The site on this major facilitator superfamily (MFS) profile domain-containing protein from Aureobasidium posed a problem of nonpolar recognition. Its largely helical surface offered aromatic, aliphatic and methionine side chains, with a few polar groups and little charge to orient a partner. All structures and binding effects described here were computed predictions, not measurements.

The target sequence was: MPLLGLTSRSPLLRNIGAGFGIFQLTLGLGGIFLPEAMIQQVWGFQLSAVPKQTQILIEAIMQLYGTRNVALGLMILAVRKFSDSRTLGWVLMAEILVATSDGFVQERVTGGGGWQHWMFVPMAVGICMPLLGYFD

The starting 65-residue minibinder, which served as the first working design, was: LRRIIRGLRRIRRIIQTAIRILERFFPGHPQAQFAVQVRKIIDKRLKKILERLEELLRIIDRRHQ

Backbone model:
């Protein structure tokens, strides 16, 4: 008997996984098209304090980061659409890696704020384990 | 054409629901509130696209009368 319906076949768990994909895709689009806003609002870096050429480079790097976020989000959504729950769970492990790393980068660069990235790690682990079949 | 319009309306409803969830459950979360901004921009663009497609549909329907 599955506990609380939290099996790998749960449509709710698969849809929550897709929600991570949509969120990642949204942030990726924001990084590509609103890099200055993402740098300042999410990452907390003051662009006015650096030379213009450095500002251009930082914005370009944010856009490249945003592209990777879009790609990861699309991969999650594609797996939700065309593949099984075990595969979705493994792809969400990549999301966990990204969130963990982003939190450490945030802490190193701005001395705080890693929590906004790390709070998603327990959430993602909580849906990955059932999707991988551990509660079947 | 009608299928495309229905599909875009559904996407808009999904986006609007996502905005409400993020605003209700993650107020003050910088990443989530930035995502709300992005989704509002996307929804505005979809509204304009839908208005143009609905006008095109009206033109097509007139030609078949």
């Amino acid at each position: 008997m599955p506990l609380l319906g939290l099996t790998s076949r749960s449509p709710l768990l698969r849809n929550i996984g897709a929600g991570f994909g949509i969120f990642q895709l949204t942030l990726g689009l924001g990084g590509i098209f609103l890099p200055e806003a993402m740098i300042q609002q999410v990452w907390g870096f003051q662009l006015s304090a650096v030379p213009k050429q450095t500002q251009i480079l930082i914005e370009a790097i944010m856009q490249l980061y945003g592209t990777r976020n879009v790609a990861l989000g699309l991969m999650i959504l594609a797996v939700r659409k065309f593949s099984d729950s075990r595969t979705l769970g493994w792809v969400l492990m990549a999301e966990i890696l990204v969130a963990t790393s982003d939190g450490f980068v945030q802490e190193r660069v701005t001395g705080g704020g890693g929590w906004q990235h790390w709070m998603f790690v327990p959430m993602a682990v909580g849906i990955c384990m059932p999707l991988l079949g551990y509660f079947d | 054409l009608r299928r495309i319009i229905r599909g875009l309306r559904r996407i808009r409803r999904i986006i609007q629901t996502a905005i409400r969830i993020l605003e209700r459950f993650f107020p003050g979360h910088p990443q989530a509130q930035f995502a709300v901004q992005v989704r509002k921009i996307i929804d505005k663009r979809l509204k304009k696209i839908l208005e143009r497609l609905e006008e095109l549909l009206r033109i097509i329907d007139r030609r078949h009368q």

With binder replacements Val38 to Ala and Arg39 to Phe, the design was predicted to bind worse. In the binder's second helix, Val38 had rested against target Thr26 and Gly30, while Arg39 had hydrogen-bonded to that threonine. The variant could not be placed reliably, so the effects of the smaller alanine and the new ring remained unresolved.

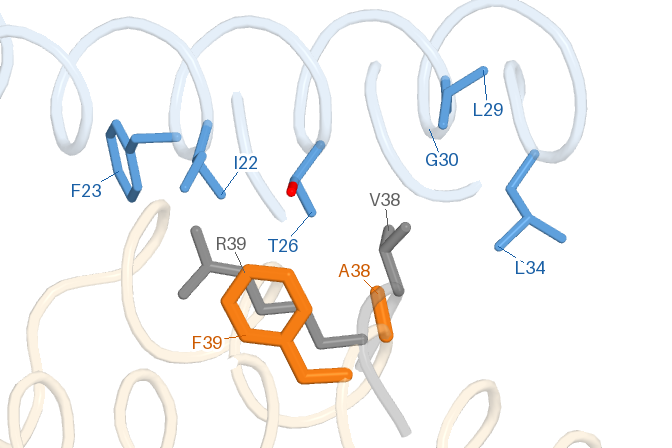
Arg39 to Phe and Val38 to Ala are shown near target Thr26 and Gly30, with old side chains gray, new ones orange and target residues blue. Throughout, dashed lines are the polar contacts of just the one model drawn; the discussion ignores those that don't recur across predictions.

Taken together, His29 to Leu, Phe34 to Val and Ala35 to His were a large predicted setback. Binder loop residue His29 had hydrogen-bonded to the backbone of target Gln116, which a leucine side chain cannot do. In the second helix, Phe34 had covered target Gly30, Leu34, Ala37, Met38 and Val42, and Ala35 had met target Phe23. No dependable arrangement emerged to show which change mattered.

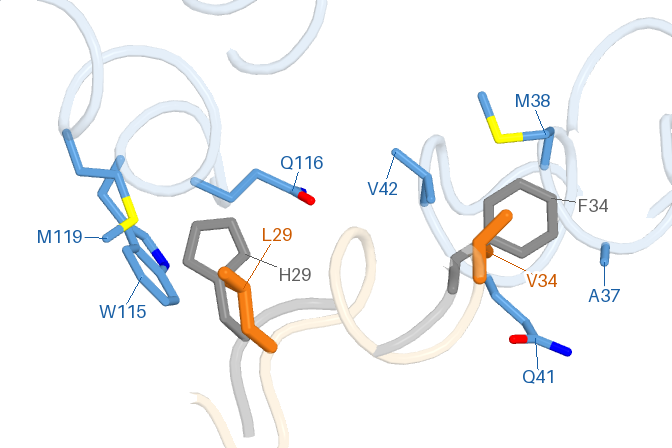
Phe34 to Val and His29 to Leu are shown with target Met38, Val42, Trp115 and Gln116.

The modelled interface after Phe34 to Met and Val38 to His was plausibly much less stable. Its geometry was uncertain, but exchanging a flat ring for a flexible chain, and a valine for a larger polar group, may have spoiled the fit around target Gly30.

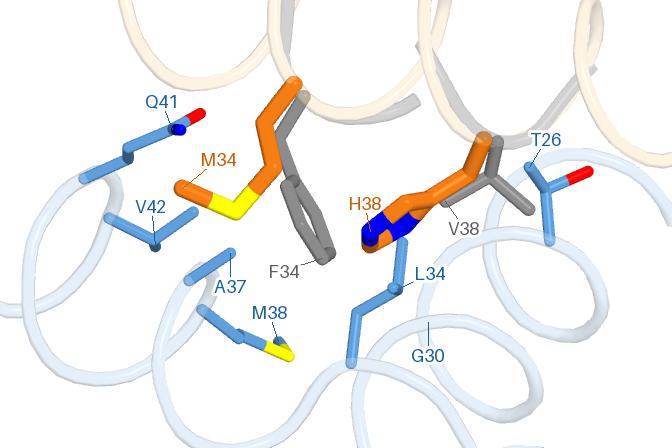
Phe34 to Met and Val38 to His are overlaid on the earlier design's pose beside target Thr26, Gly30 and Met38.

If Ala32 to Gly, Val38 to Ala and Ile41 to Met were made, the binder was expected to bind far worse. Ala32 and Ile41 had only grazed target Phe23 and Leu34, respectively. The new contacts could not be established, although glycine may have loosened the second helix and alanine may have reduced packing against target Thr26.

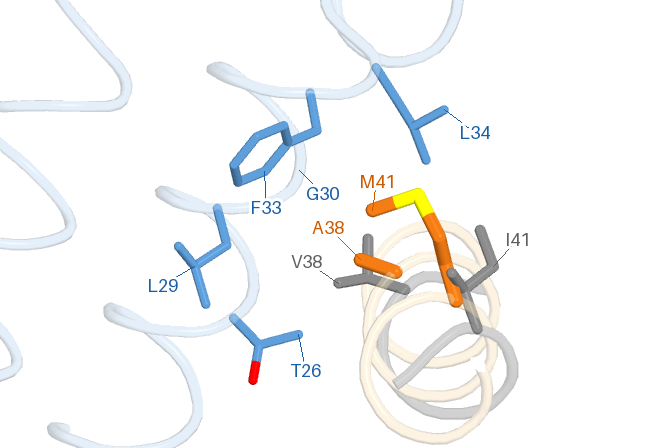
Val38 to Ala and Ile41 to Met are shown with target Thr26, Gly30 and Leu34.

Ile4 to Arg and His29 to Asn amounted to a predicted improvement, and both entered the working design. Position 4, in the first helix, had no persistent target contact before or after. Asn29 preserved the histidine's contacts with target Trp115, Gln116, Met119 and Phe120, including the backbone hydrogen bond, and binder Phe26 gained contact with target Phe120. The compact amide may have let the loop settle closer, but its effect was not isolated.

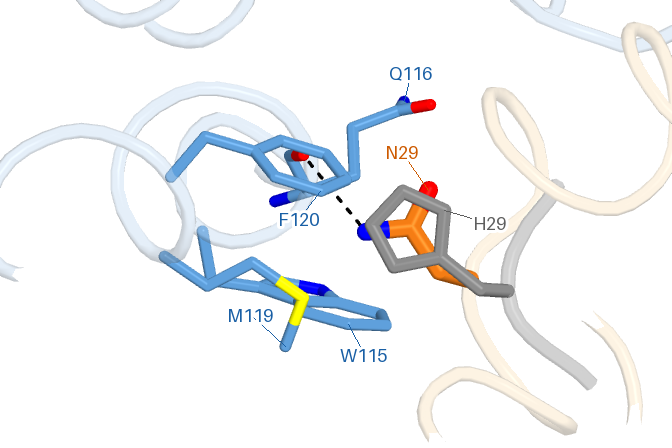
His29 to Asn is shown among target Trp115, Gln116, Met119 and Phe120.

After Asn29 to Ile, Ala35 to Tyr and Val38 to Asn, the interface was predicted to be much less stable. No trustworthy placement was found. Isoleucine lacked the amide suited to the backbone of target Gln116, tyrosine may have crowded target Phe23, and asparagine made a nonpolar packing position polar.

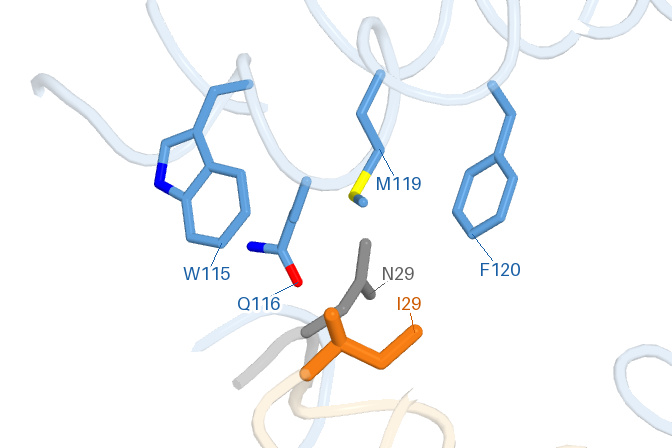
Asn29 to Ile is shown with target Trp115, Gln116, Met119 and Phe120.

With Asn29 to Trp, Pro30 to Ser and Phe34 to Leu, binding was expected to be far worse. Pro30, at the start of the second helix, had lain against target Trp115 and Gln116. Losing its rigidity beside a bulky tryptophan could have distorted that turn, although the variant's position was too uncertain to tell.

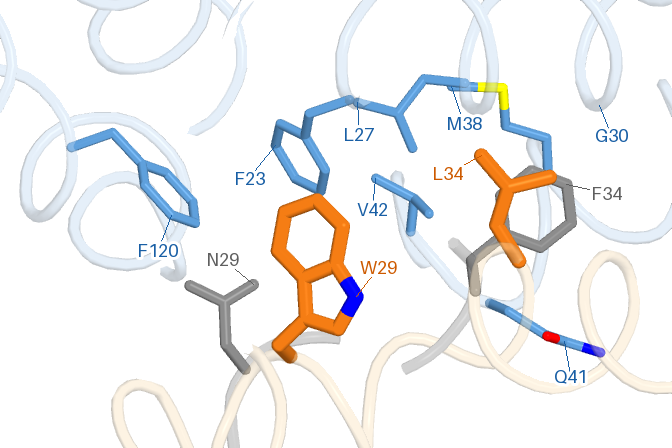
Phe34 to Leu and Asn29 to Trp are overlaid on the earlier design's pose near target Met38, Val42 and Phe120.

The combination of Gly28 to Asn and Gln37 to Glu was computed to be a neutral change and was not retained. Loop position 28 brushed target Trp115 with either residue, while Glu37 lost a marginal contact with target Gln41. Both positions appeared peripheral enough to tolerate these replacements.

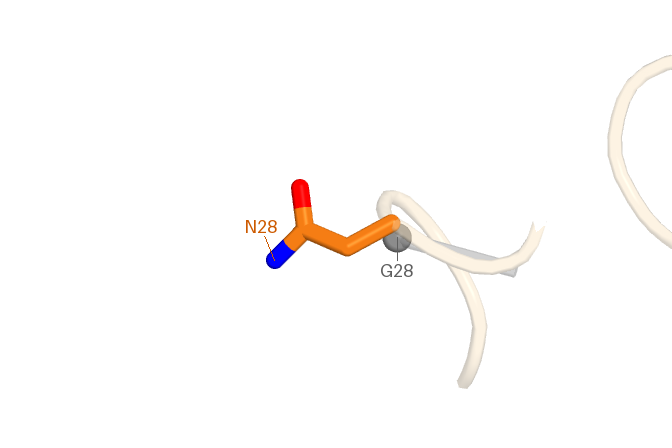
Gly28 to Asn is shown with no target residue close enough to be drawn.

The interface following Gln31 to Tyr, Ala32 to Glu and Phe34 to Tyr was modelled as much less stable. Gln31 had fitted among target Phe23, Leu27 and Val42, with a backbone hydrogen bond to target Gln116. The variant lacked a well-defined binding geometry. Extra bulk, a charge and a new hydroxyl may each have been hard to accommodate on this nonpolar surface.

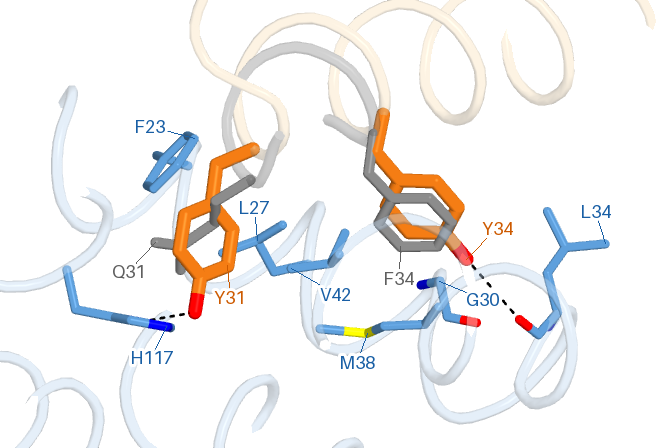
Phe34 to Tyr and Gln31 to Tyr are shown with target Phe23, Leu27, Met38 and Val42.

If Phe26 to Met, Asn29 to Ser and Ile41 to Phe were made, far worse binding was predicted. Binder Phe26 had lain against target Met119, Phe120 and Met123, all suitable partners for an aromatic ring. Removing the ring and shortening residue 29 may have undermined the loop, but no reliable complex was available to confirm this.

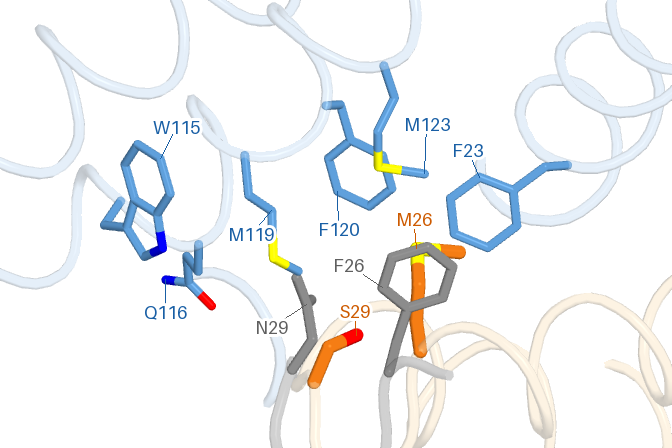
Asn29 to Ser and Phe26 to Met are shown with target Gln116, Met119, Phe120 and Met123.

Phe34 to Gly with Gln37 to Glu was a predicted setback. Glycine gave up the ring's broad packing and only skimmed target Leu27 and Val42. Binder Gln31 gained contacts with target Gln116 and His117, but binder Asn29 and Pro30 left target Trp115, and binder Leu22 left target Phe23. Because Glu37 had appeared in a neutral design, the missing ring was the likelier cause.

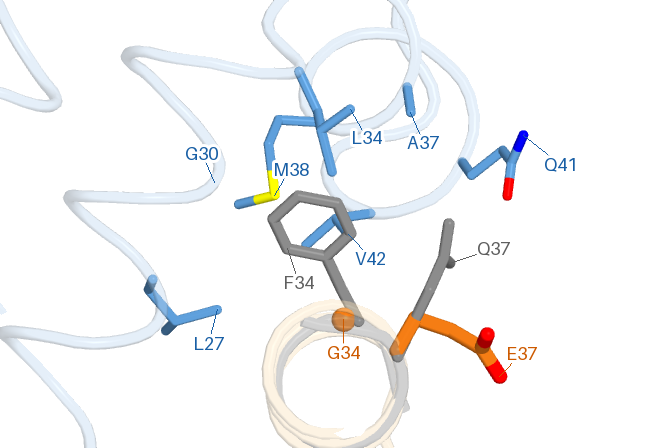
Phe34 to Gly and Gln37 to Glu are shown with target Leu27, Met38, Gln41 and Val42.

The modelled interface after Ala18 to Glu, Gln37 to Glu and Arg39 to Leu was plausibly much more stable, and all three joined the working design. Where Ala18 had made no lasting contact, Glu18 reached from the first helix to target Gly19 and Ile22, perhaps through its methylene groups. Leu39 still lay against target Thr26 without arginine's hydrogen bond, suggesting that the bond was dispensable. Glu37 only grazed target Gln41, so the other two replacements were likelier contributors, though neither was isolated.

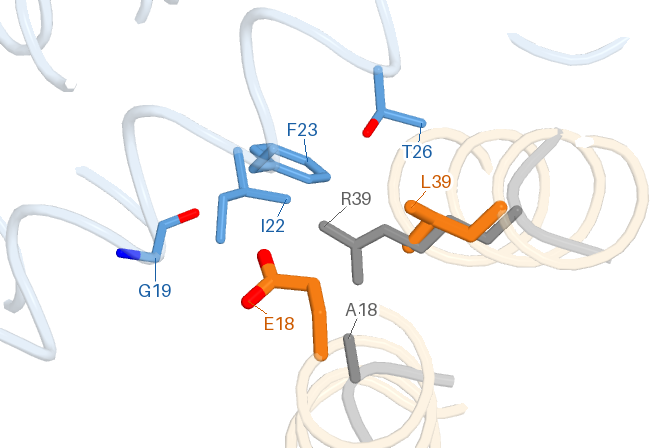
Arg39 to Leu and Ala18 to Glu are shown with target Gly19, Ile22, Phe23 and Thr26.

With Glu18 to Asp and Ala35 to Ser, the binder was expected to bind worse. The shorter Asp18 kept target Gly19 but lost target Ile22, while Ser35 stayed against target Phe23 and added a hydrogen bond to target Thr26. The first helix gained contacts elsewhere, yet binder Asn29 and Pro30 lost packing on target Trp115, suggesting a shift at the loop's expense.

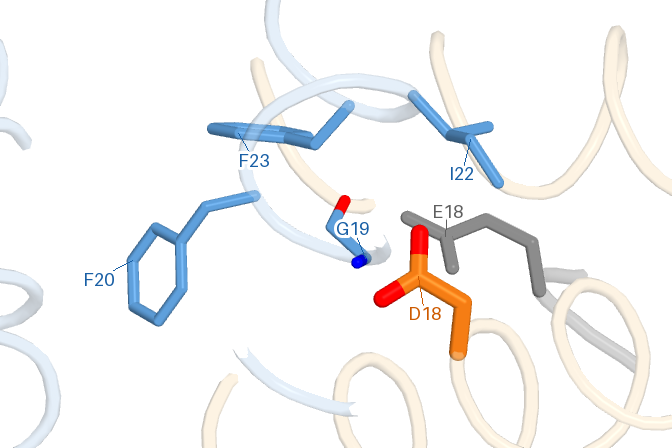
Glu18 to Asp is shown with target Gly19, Phe20, Ile22 and Phe23.

Together, Ala35 to Asp and Val38 to Pro were a large computed setback. The original side chains had met target Phe23 and Thr26, respectively, and their successors could not be located with confidence. A carboxylate beside a nonpolar ring and a proline within the second helix were both plausible liabilities.

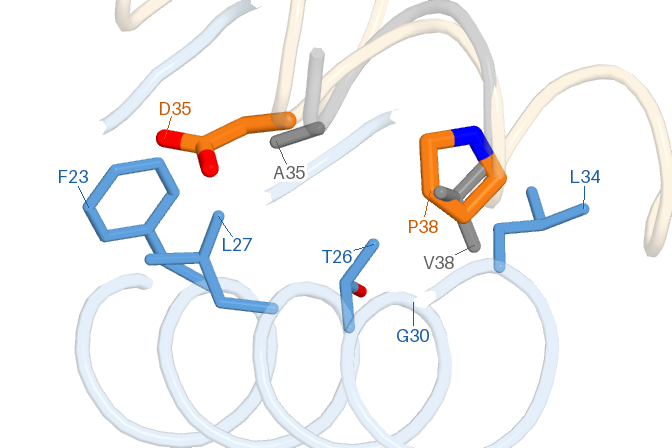
Ala35 to Asp and Val38 to Pro are overlaid on the earlier design's pose near target Phe23, Thr26 and Leu27.

After Glu18 to Phe and Phe34 to Leu, the interface was predicted to be less stable. Phe18 retained the glutamate's contacts and added target Phe23, which binder Gln31 lost while gaining target His117. The new leucine kept only target Met38 and Val42 from the patch the ring had covered, a loss that may have outweighed the additions.

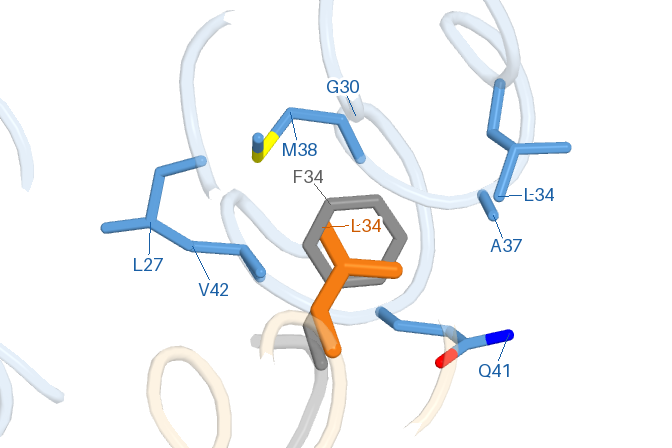
Phe34 to Leu is shown with target Gly30, Leu34, Ala37, Met38 and Val42.

If Phe34 to Val, Glu37 to His and Val38 to His were made, binding was predicted to be far worse. Val34 reached only target Leu27 and Met38, and His37 stayed peripheral. His38 hydrogen-bonded to the backbone of target Thr26 and met target Leu29 and Leu34, but binder Asn29 and Pro30 lost target Trp115. The new contacts apparently did not compensate for the losses.

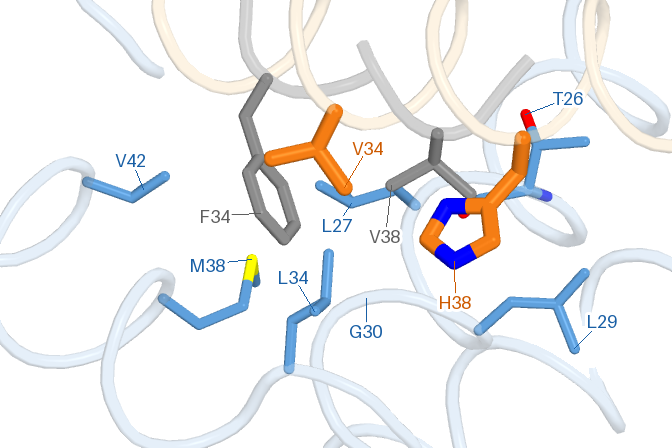
Phe34 to Val and Val38 to His are shown with target Thr26, Leu27, Leu29 and Met38.

Leu22 to Phe, Asn29 to Asp and Ala35 to Asp amounted to a large predicted setback. Phe22 kept the leucine's contact with target Phe23, and Asp35 gained a hydrogen bond to the backbone of target Leu27. Asp29, however, lost the bond to target Gln116 and made only faint contact nearby, while binder Pro30 left target Trp115. The cost of stripping water from two carboxylates may have contributed.

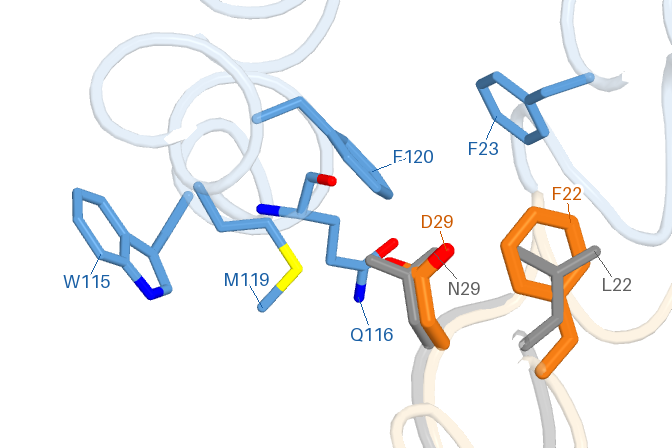
Asn29 to Asp and Leu22 to Phe are shown with target Phe23, Trp115, Gln116 and Phe120.

The best design overall carried Ile4 to Arg, Ala18 to Glu, His29 to Asn, Gln37 to Glu and Arg39 to Leu. Its interface was modelled with confidence, and it was predicted to bind far better than the starting design.

Its sequence was: LRRRIRGLRRIRRIIQTEIRILERFFPGNPQAQFAVEVLKIIDKRLKKILERLEELLRIIDRRHQ

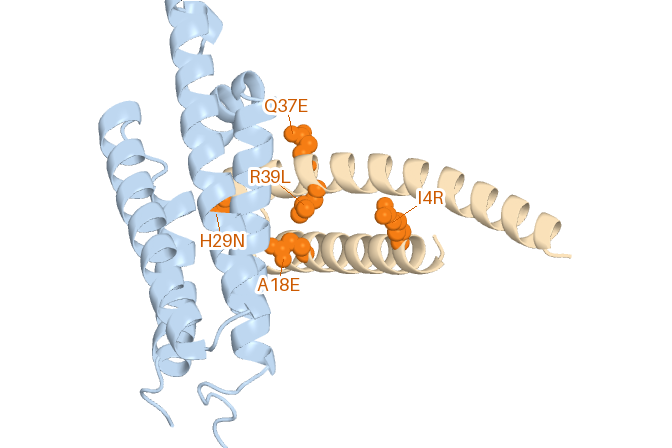
The whole final complex is shown with the target pale blue, the binder pale orange and side chains differing from the start as orange spheres.

The predictions favored a binder with Phe34 spread across the target patch around Met38 and Val42, and Gln31 fitted among target Phe23, Leu27 and Val42. Against the target helix bearing Trp115 and Phe120, they favored an aromatic Phe26, a rigid Pro30 and a neutral hydrogen-bonding residue at position 29, asparagine in the best design. Nonpolar Leu22, Ala35, Val38 and Leu39 on the binder suited target Phe23 and Thr26, while binder position 18 appeared to need enough length to reach target Ile22.

The predictions disfavored every design that replaced binder Phe34, Ala35 or Val38, and those with leucine, isoleucine, tryptophan, serine or aspartate at position 29. Since replacements always came in groups, these preferences remained inferences. On balance, they favored preserving close nonpolar packing and the loop's fit over adding hydrogen bonds or buried charge at their expense.